# Side-chain swaps in a nanobody against an Xcc1710-like domain-containing protein

The target was an Xcc1710-like domain-containing protein from Pseudomonadota.

Target sequence: MKLHQDNNDNANVVTGYGDDHIMVNKLRHDGNLILTADSIHAPWAPLVRGDLVALSAEDLAAVAALRPEIIIVGTGRRQRFPAPVLLRPLIEARIGFEFMDLAAACRTYNILVAEGRAVALALLFESAP

Starting nanobody, numbered sequentially along the chain: QVQLVESGGGLVQAGGSLRLSCAASGFISEIIFMGWYRQAPGKQRELVAAIFSNGYPLYADFVEGRFTISRGNAKNTVYLQMNSLSVEDTAVYYCATHLRLRGRLAEWYWGQGTQVTVSS

Modelled complex:
Amino acid sequence: MKLHQDNNDNANVVTGYGDDHIMVNKLRHDGNLILTADSIHAPWAPLVRGDLVALSAEDLAAVAALRPEIIIVGTGRRQRFPAPVLLRPLIEARIGFEFMDLAAACRTYNILVAEGRAVALALLFESAP
Amino acid sequence: QVQLVESGGGLVQAGGSLRLSCAASGFISEIIFMGWYRQAPGKQRELVAAIFSNGYPLYADFVEGRFTISRGNAKNTVYLQMNSLSVEDTAVYYCATHLRLRGRLAEWYWGQGTQVTVSS
């Protein structure tokens, strides 16, 4: 699925995605990653998939370490929620969070970037690249 | 619009107990969790305890079993029972919630704080 890119030419925006990758400013990035308006962090949680089975608090702490205002976690084809204990790093850091399917996560990230908010998008794909 | 109403702070001697309460009101569609943070003078605000909508609690390590967070029945209310208080627990305690209003992303909401002062 492709997303329309707007006038903010310097910010990282999602322009497409699939089951194992994301397009950032029309460039392909394979596998799980963290995206912010000005940085891309990979590898991140490379053995974790959208079903969250292998997700750890350390994986979420890595996203929290970027000190965003809000984290959007994409969980692949469906919205999925982690065990509450895994959210401790986010709650301790007072960081907002949402868990969404991939499509919703990408759309929400682009909206928040366009609003100038400090958002981190953390994507867990359904498939290994 | 969300309002958080806190109560139960005050002055207590070391070894004593206090019970804080917080009620959330407004046009709320989903509460993800409610909790308590504290801020001592010159320090950053830190988590004390949080409780998720399913009743699962989280506690900061410094709580060491002394505090218990709980939810009120049928209401958007959270309580913090604080036992065995020490001077190091002196701080402003803030109720916080991560909740969703209709048609919006989940956001953080904060109470105005209640002072807890523990004297030796």
């Amino acid at each position: 699925m492709k997303l329309h890119q707007d006038n903010n030419d310097n910010a990282n925006v999602v322009t497409g995605y699939g089951d194992d990758h994301i397009m950032v400013n029309k460039l392909r990035h394979d596998g799980n990653l963290i995206l912010t308006a000005d940085s891309i962090h990979a590898p991140w949680a490379p053995l974790v998939r959208g079903d969250l089975v292998a997700l750890s608090a350390e994986d979420l702490a890595a996203v929290a370490a970027l000190r965003p205002e809000i984290i959007i976690v994409g969980t692949g084809r469906r919205q999925r929620f982690p065990a509450p204990v895994l959210l401790r790093p986010l709650i301790e850091a007072r960081i907002g969070f949402e868990f969404m399917d991939l499509a919703a996560a990408c759309r929400t990230y682009n909206i928040l970037v366009a609003e100038g908010r400090a958002v981190a998008l953390a994507l867990l794909f359904e498939s290994a690249p | 619009q969300v309002q958080l109403v806190e109560s139960g702070g005050g002055l207590v001697q070391a070894g004593g107990s206090l019970r804080l309460s917080c009620a959330a009101s407004g046009f709320i569609s989903e509460i993800i969790f409610m909790g308590w943070y504290r801020q001592a003078p010159g320090k950053q605000r830190e988590l004390v305890a949080a409780i998720f909508s399913n009743g699962y609690p989280l506690y900061a390590d410094f709580v060491e079993g002394r505090f218990t967070i709980s939810r009120g029945n049928a209401k958007n209310t959270v309580y913090l029972q604080m036992n065995s208080l020490s001077v190091e627990d002196t701080a402003v305690y803030y109720c916080a919630t991560h909740l969703r209003l209709r048609g919006r992303l989940a956001e953080w909401y904060w109470g105005q704080g209640t002072q807890v002062t523990v004297s030796s």

Every structure and binding outcome described here came from computational prediction, and none was measured.

1. Ala106→Asp. In the starting design, which served as the parent, this CDR3 alanine made a backbone hydrogen bond to target Glu98. The predicted effect of the swap on binding was strongly negative. Asp106 rested against target Ile70, and the hydrogen bond was gone. A larger side chain may have unsettled the backbone contact, and a carboxylate was probably especially unwelcome near a nonpolar isoleucine and an acidic glutamate.

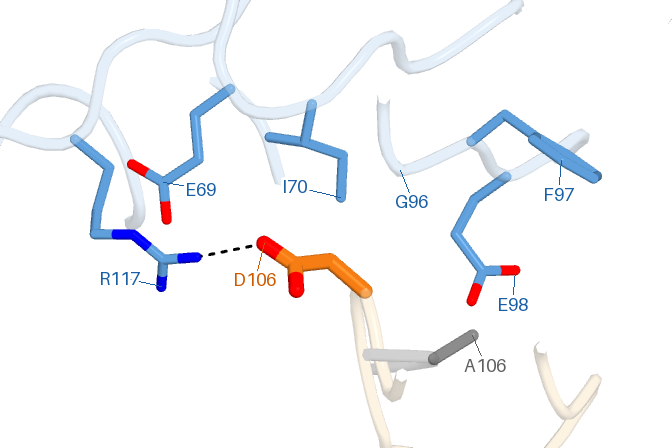
Ala106→Asp near target Ile70 and Glu98, with the old side chain in gray, the new one in orange and target residues in blue. Each close-up shows one of several predicted models, with close polar atoms joined by dashes; the text counts only contacts that most of the models share.

2. Phe52→Tyr. This CDR2 phenylalanine lay against Pro84, Leu87 and Ile91 on a helical stretch of the target. The binder bearing the swap was predicted to engage the target less tightly than the parent did. Tyr52 kept target Pro84 and Leu87 but lost Ile91. The added hydroxyl may have suited this nonpolar patch poorly, shifting the ring off part of it.

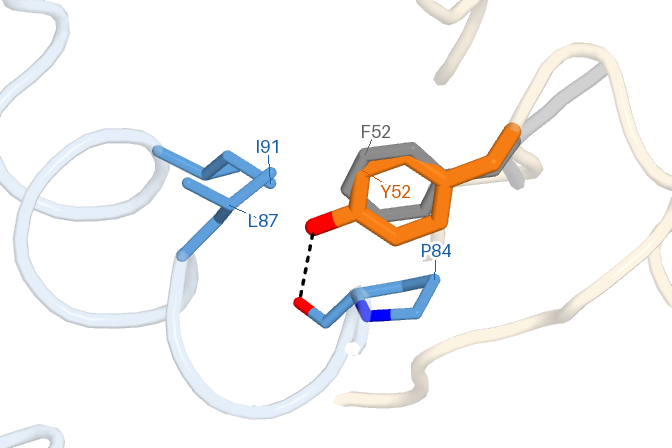
Phe52→Tyr with target Pro84, Leu87 and Ile91.

3. Ala50→Tyr. Ala50, in CDR2, had no consistent contact with the target. With the parent as the baseline, the swap lowered predicted affinity. Tyr50 did reach target Ile91, so the contacts alone did not explain the result. Binder Phe33, Leu47 and Phe52 already surrounded that isoleucine, and another ring may have crowded them.

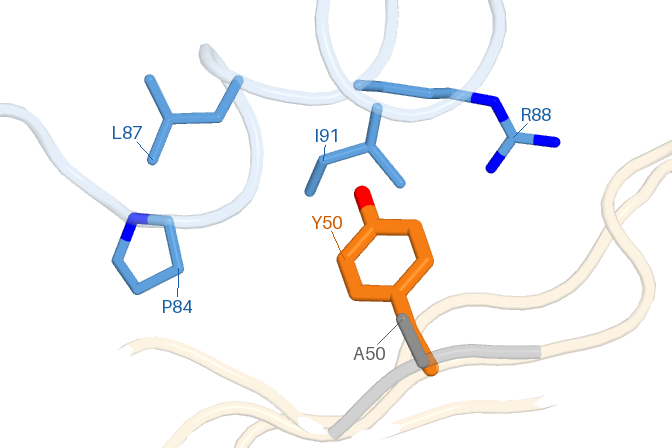
Ala50→Tyr with target Pro84, Leu87, Arg88 and Ile91.

4. Leu105→Gly. This CDR3 leucine nestled against target Glu98, on a strand, and Thr108 and Leu112, on a helix. With glycine in its place, modelled binding appeared diminished. Gly105 only grazed target Ile70, Glu98, Met100 and Thr108, and binder Ala106 lost its backbone hydrogen bond to Glu98. Elsewhere in the loop, Arg100 gained packing against target Glu98, Gly103 a backbone hydrogen bond to target Thr108, and Arg104 a salt bridge to target Glu115. These apparently could not make up for the missing leucine and a probably looser loop.

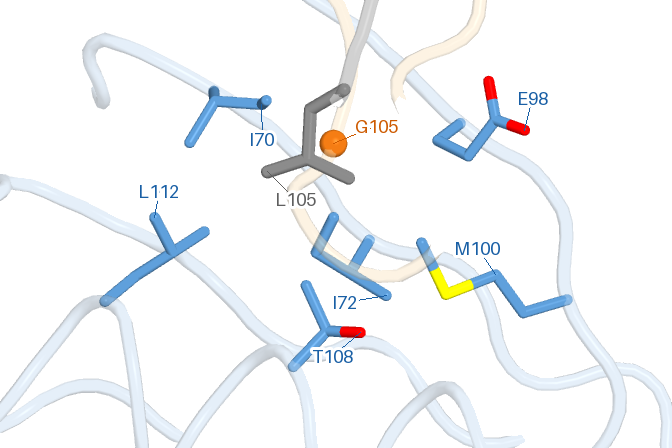
Leu105→Gly with target Ile70, Glu98, Met100, Thr108 and Leu112.

5. Leu58→Arg. Leu58, in CDR2, touched target Val85 and Arg88. The mutant probably bound the target far worse, according to the prediction. It could not be placed reliably on the target, so its contacts were unknown. One plausible cause was that the swap replaced nonpolar packing with a positive charge beside target Arg88.

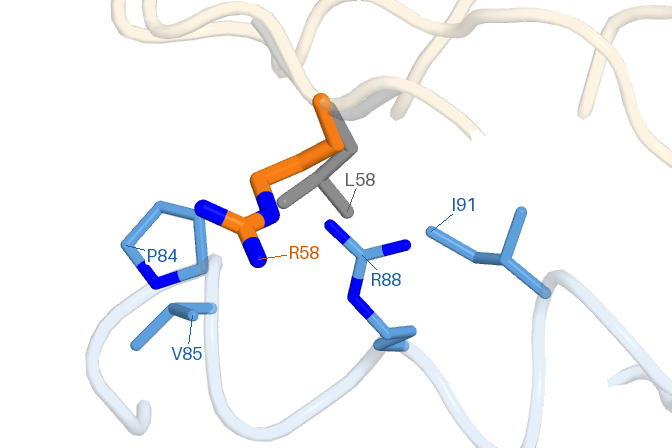
Leu58→Arg, with the mutant laid onto the parent's pose, near target Val85 and Arg88.

6. Tyr56→Trp. This CDR2 tyrosine covered target Pro84 and Val85. The computed effect of the swap on binding was negative. Trp56 held on to the proline but no longer met the valine. The bulkier indole perhaps could not lie across both residues as the tyrosine ring had.

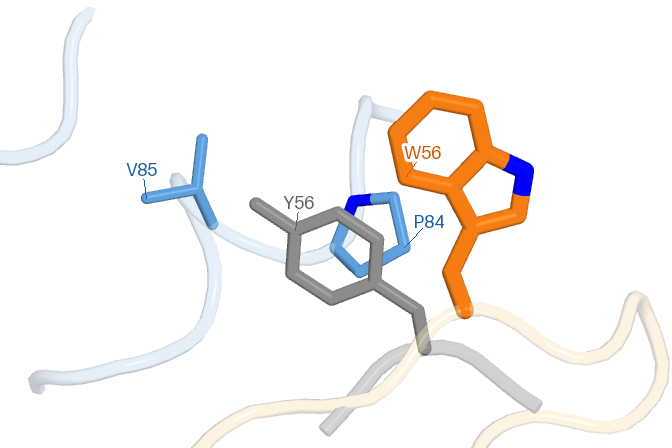
Tyr56→Trp with target Pro84 and Val85.

7. Ala106→Tyr. The parent's alanine was hydrogen-bonded through its backbone to target Glu98. In the model, the binder bearing tyrosine here engaged the target less tightly than the parent did. Tyr106 contacted target Ile70, Ile72, Glu98, Met100, Thr108 and Leu112, and its backbone bonded to target Arg117 instead of Glu98. Binder Trp108 also gained a hydrogen bond to the backbone of target Arg94. However, binder Leu105 lost its packing, so the ring seemed to have taken the leucine's place. As with aspartate, a larger residue at 106 apparently disturbed a favorable loop arrangement.

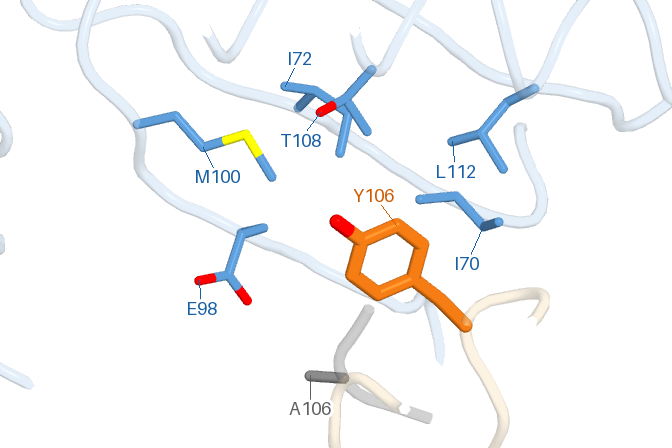
Ala106→Tyr, with the parent laid onto the mutant's pose, among target Ile70, Ile72, Glu98, Met100, Thr108 and Leu112.

8. Leu105→Lys. In the parent, the leucine sat against target Glu98, Thr108 and Leu112. Relative to that baseline, the swap reduced computed affinity for the target. Lys105 merely brushed target Arg117 and formed no salt bridge with Glu98. Binder Ala106 traded its hydrogen bond to target Glu98 for contact with Ile70, while binder Leu101 picked up packing and a backbone hydrogen bond with that glutamate. Together with the glycine mutant, this suggested that leucine's nonpolar bulk anchored the loop.

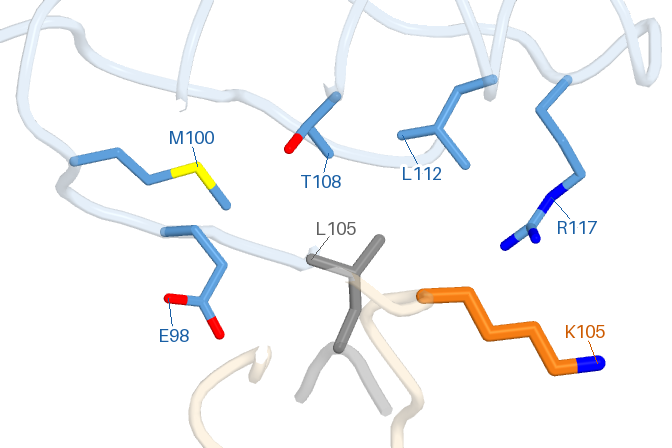
Leu105→Lys with target Glu98, Thr108, Leu112 and Arg117.

9. Trp108→Asp. This CDR3 tryptophan leaned on target loop residues Arg94 and Ile95 and hydrogen-bonded to the Ile95 backbone. In the presence of the swap, predicted binding appeared weakened. Asp108 made only glancing contact with target Arg94, despite their opposite charges, and binder framework residue Arg45 lost its backbone hydrogen bond to that arginine. The short carboxylate probably could not replace the packing surface of a ring.

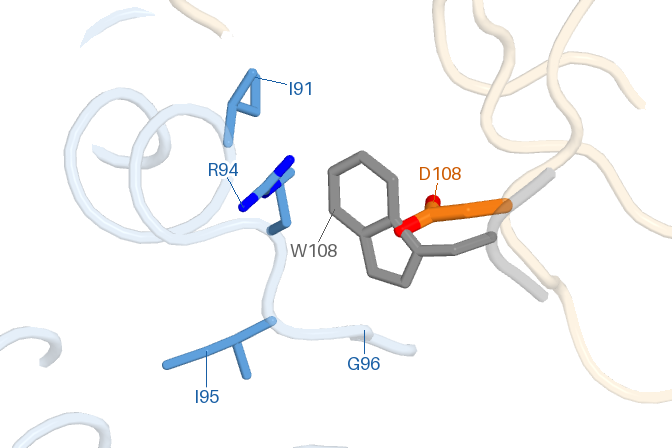
Trp108→Asp with target Ile91, Arg94, Ile95 and Gly96.

10. Trp108→Tyr. The swap replaced the same indole, which lay on target Arg94 and Ile95 and bonded to the latter's backbone. This mutant probably bound the target better, judging by the prediction, and it became the parent. Tyr108 preserved those interactions and also reached target Gly96. A smaller aromatic ring may have fitted more closely against the target loop.

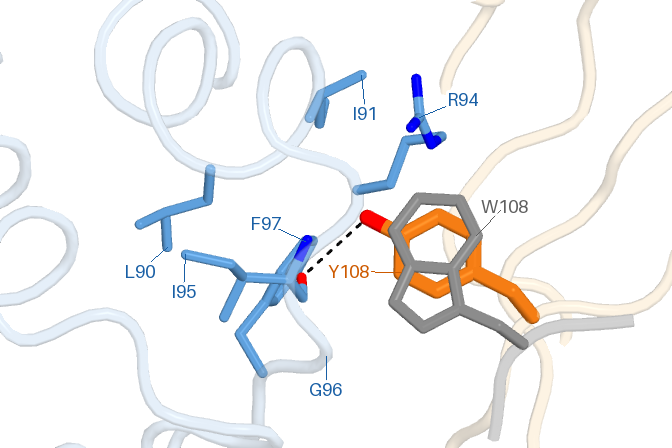
Trp108→Tyr with target Arg94, Ile95, Gly96 and their neighbors.

11. Phe52→Pro. In the Tyr108 parent, Phe52 touched target Phe81 as well as Pro84, Leu87 and Ile91. The modelled effect of the swap on binding was negative. Pro52 retained only target Pro84, while binder Ile32 lost contact with target Phe81 and binder Tyr56 with Pro84. Proline was probably too short to span the patch and may have reshaped CDR2. Like tyrosine at this position, it gave up target Ile91.

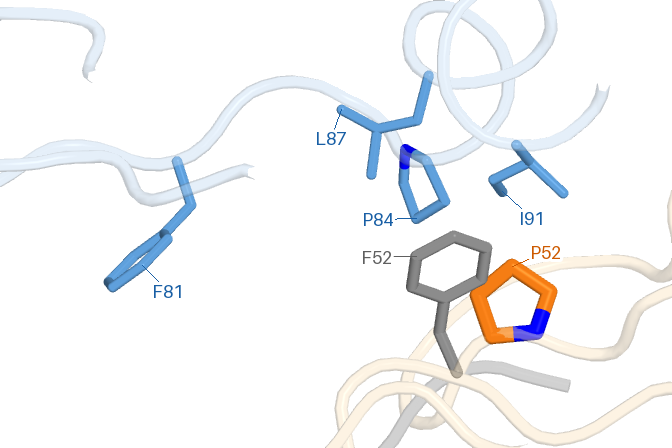
Phe52→Pro with target Phe81, Pro84, Leu87 and Ile91.

12. His98→Tyr. This CDR3 histidine lay along target strand residues Gly96 and Phe97 and hydrogen-bonded to the Phe97 backbone. The binder bearing the swap was predicted to engage the target more tightly than the parent did, and Tyr98 was carried forward alongside Tyr108. The new ring made the same contacts as histidine, while binder Ile32 lost target Phe81 and binder Tyr108 lost target Gly96. The contacts therefore did not explain the gain, though a larger ring might have covered the strand more fully.

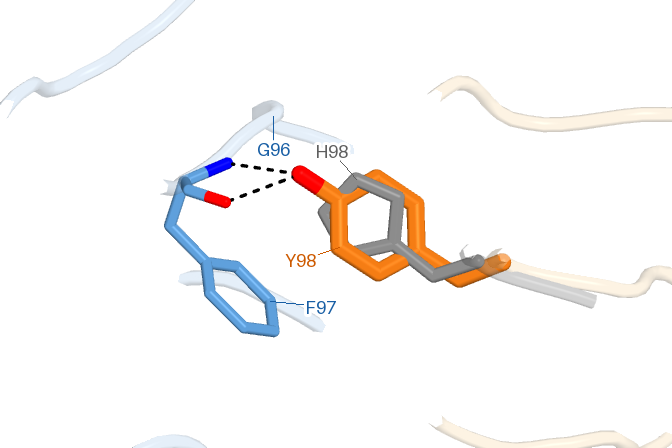
His98→Tyr with target Gly96 and Phe97.

13. Tyr108→Phe. In the new parent, Tyr108 rested on target Arg94 and Ile95 and hydrogen-bonded to the Ile95 backbone. The swap kept predicted affinity at about the parent's baseline, and tyrosine was retained. Phe108 preserved the packing without the hydrogen bond. Across the residues tried here, the fit of a six-membered aromatic ring seemed to matter more than that bond.

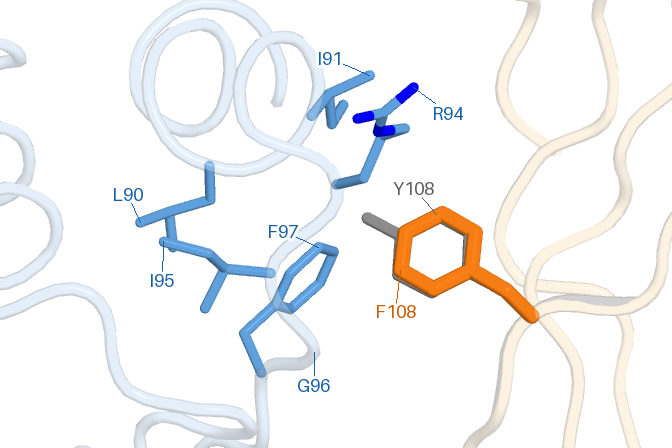
Tyr108→Phe with target Arg94, Ile95 and surrounding residues.

14. Tyr59→Arg. Tyr59, in CDR2, made a backbone hydrogen bond to target Arg88. With arginine present, computed binding appeared greatly diminished. The prediction gave no trustworthy arrangement of the complex from which to read contacts. Since the original bond used the binder's backbone, it did not directly explain the loss. Repulsion from target Arg88 or disturbed local structure were both possible.

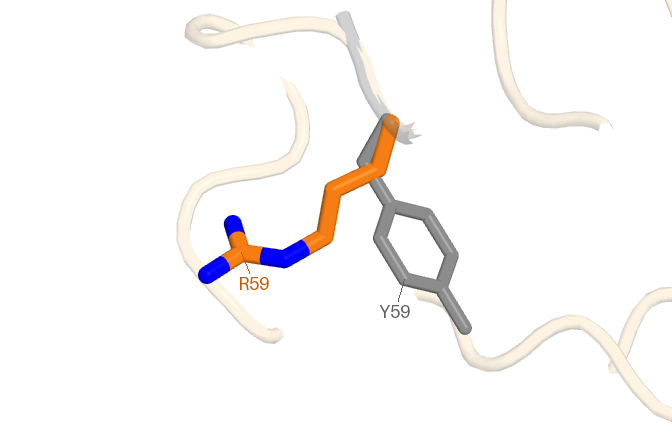
Tyr59→Arg, with the mutant laid onto the parent's pose and no target residue near enough to be drawn.

15. Phe33→Leu. This CDR1 phenylalanine bridged target Ile91 and Phe97. By prediction, the mutant probably bound the target worse than the parent. Leu33 still met the isoleucine but lost target Phe97. Nonpolar character alone seemed insufficient, and the ring's reach was probably needed to span helix and strand.

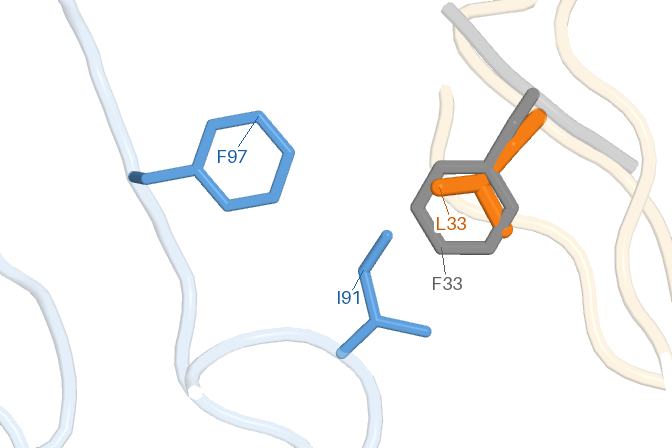
Phe33→Leu with target Ile91 and Phe97.

The best design overall was His98→Tyr/Trp108→Tyr. It was predicted to bind far better than the starting nanobody, and its interface was modelled with confidence.

Final sequence: QVQLVESGGGLVQAGGSLRLSCAASGFISEIIFMGWYRQAPGKQRELVAAIFSNGYPLYADFVEGRFTISRGNAKNTVYLQMNSLSVEDTAVYYCATYLRLRGRLAEYYWGQGTQVTVSS

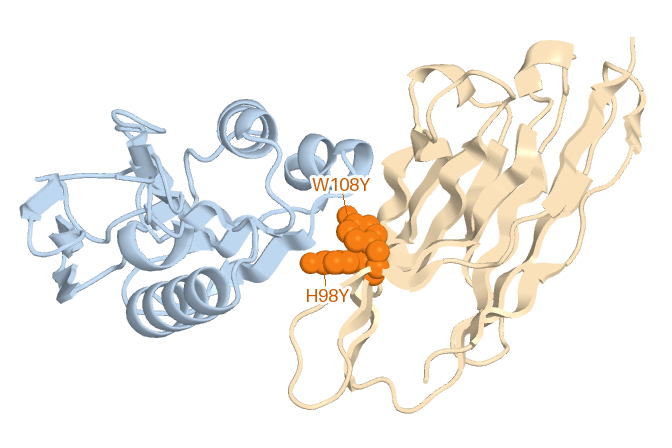
The whole final complex, with the target in pale blue, the binder in pale orange and the His98→Tyr/Trp108→Tyr side chains as orange spheres.

The predictions favored a binder that covered the target's Pro84 to Ile91 helical surface and the following loop and strand with closely fitting, largely nonpolar side chains. On the helical side, that meant binder Phe33, Phe52, Tyr56 and Leu58, with a small residue at 50 and tyrosine kept at 59. In CDR3, it meant tyrosine at 98, leucine at 105, alanine at 106, and tyrosine or phenylalanine at 108. Other binder contacts persisted but were never varied: Ile32 with target Phe97, Arg100 with target Glu98, and framework Tyr37, Arg45, Leu47 and Trp110 around target Ile91 and Arg94.

The predictions most strongly disfavored arginine at binder 58 or 59, near target Arg88, and aspartate at binder 106, near target Glu98. They also went against extra bulk at binder 50, 52, 56 or 106, and against swaps that gave up packing at 33, 52, 105 or 108, even when new contacts formed elsewhere.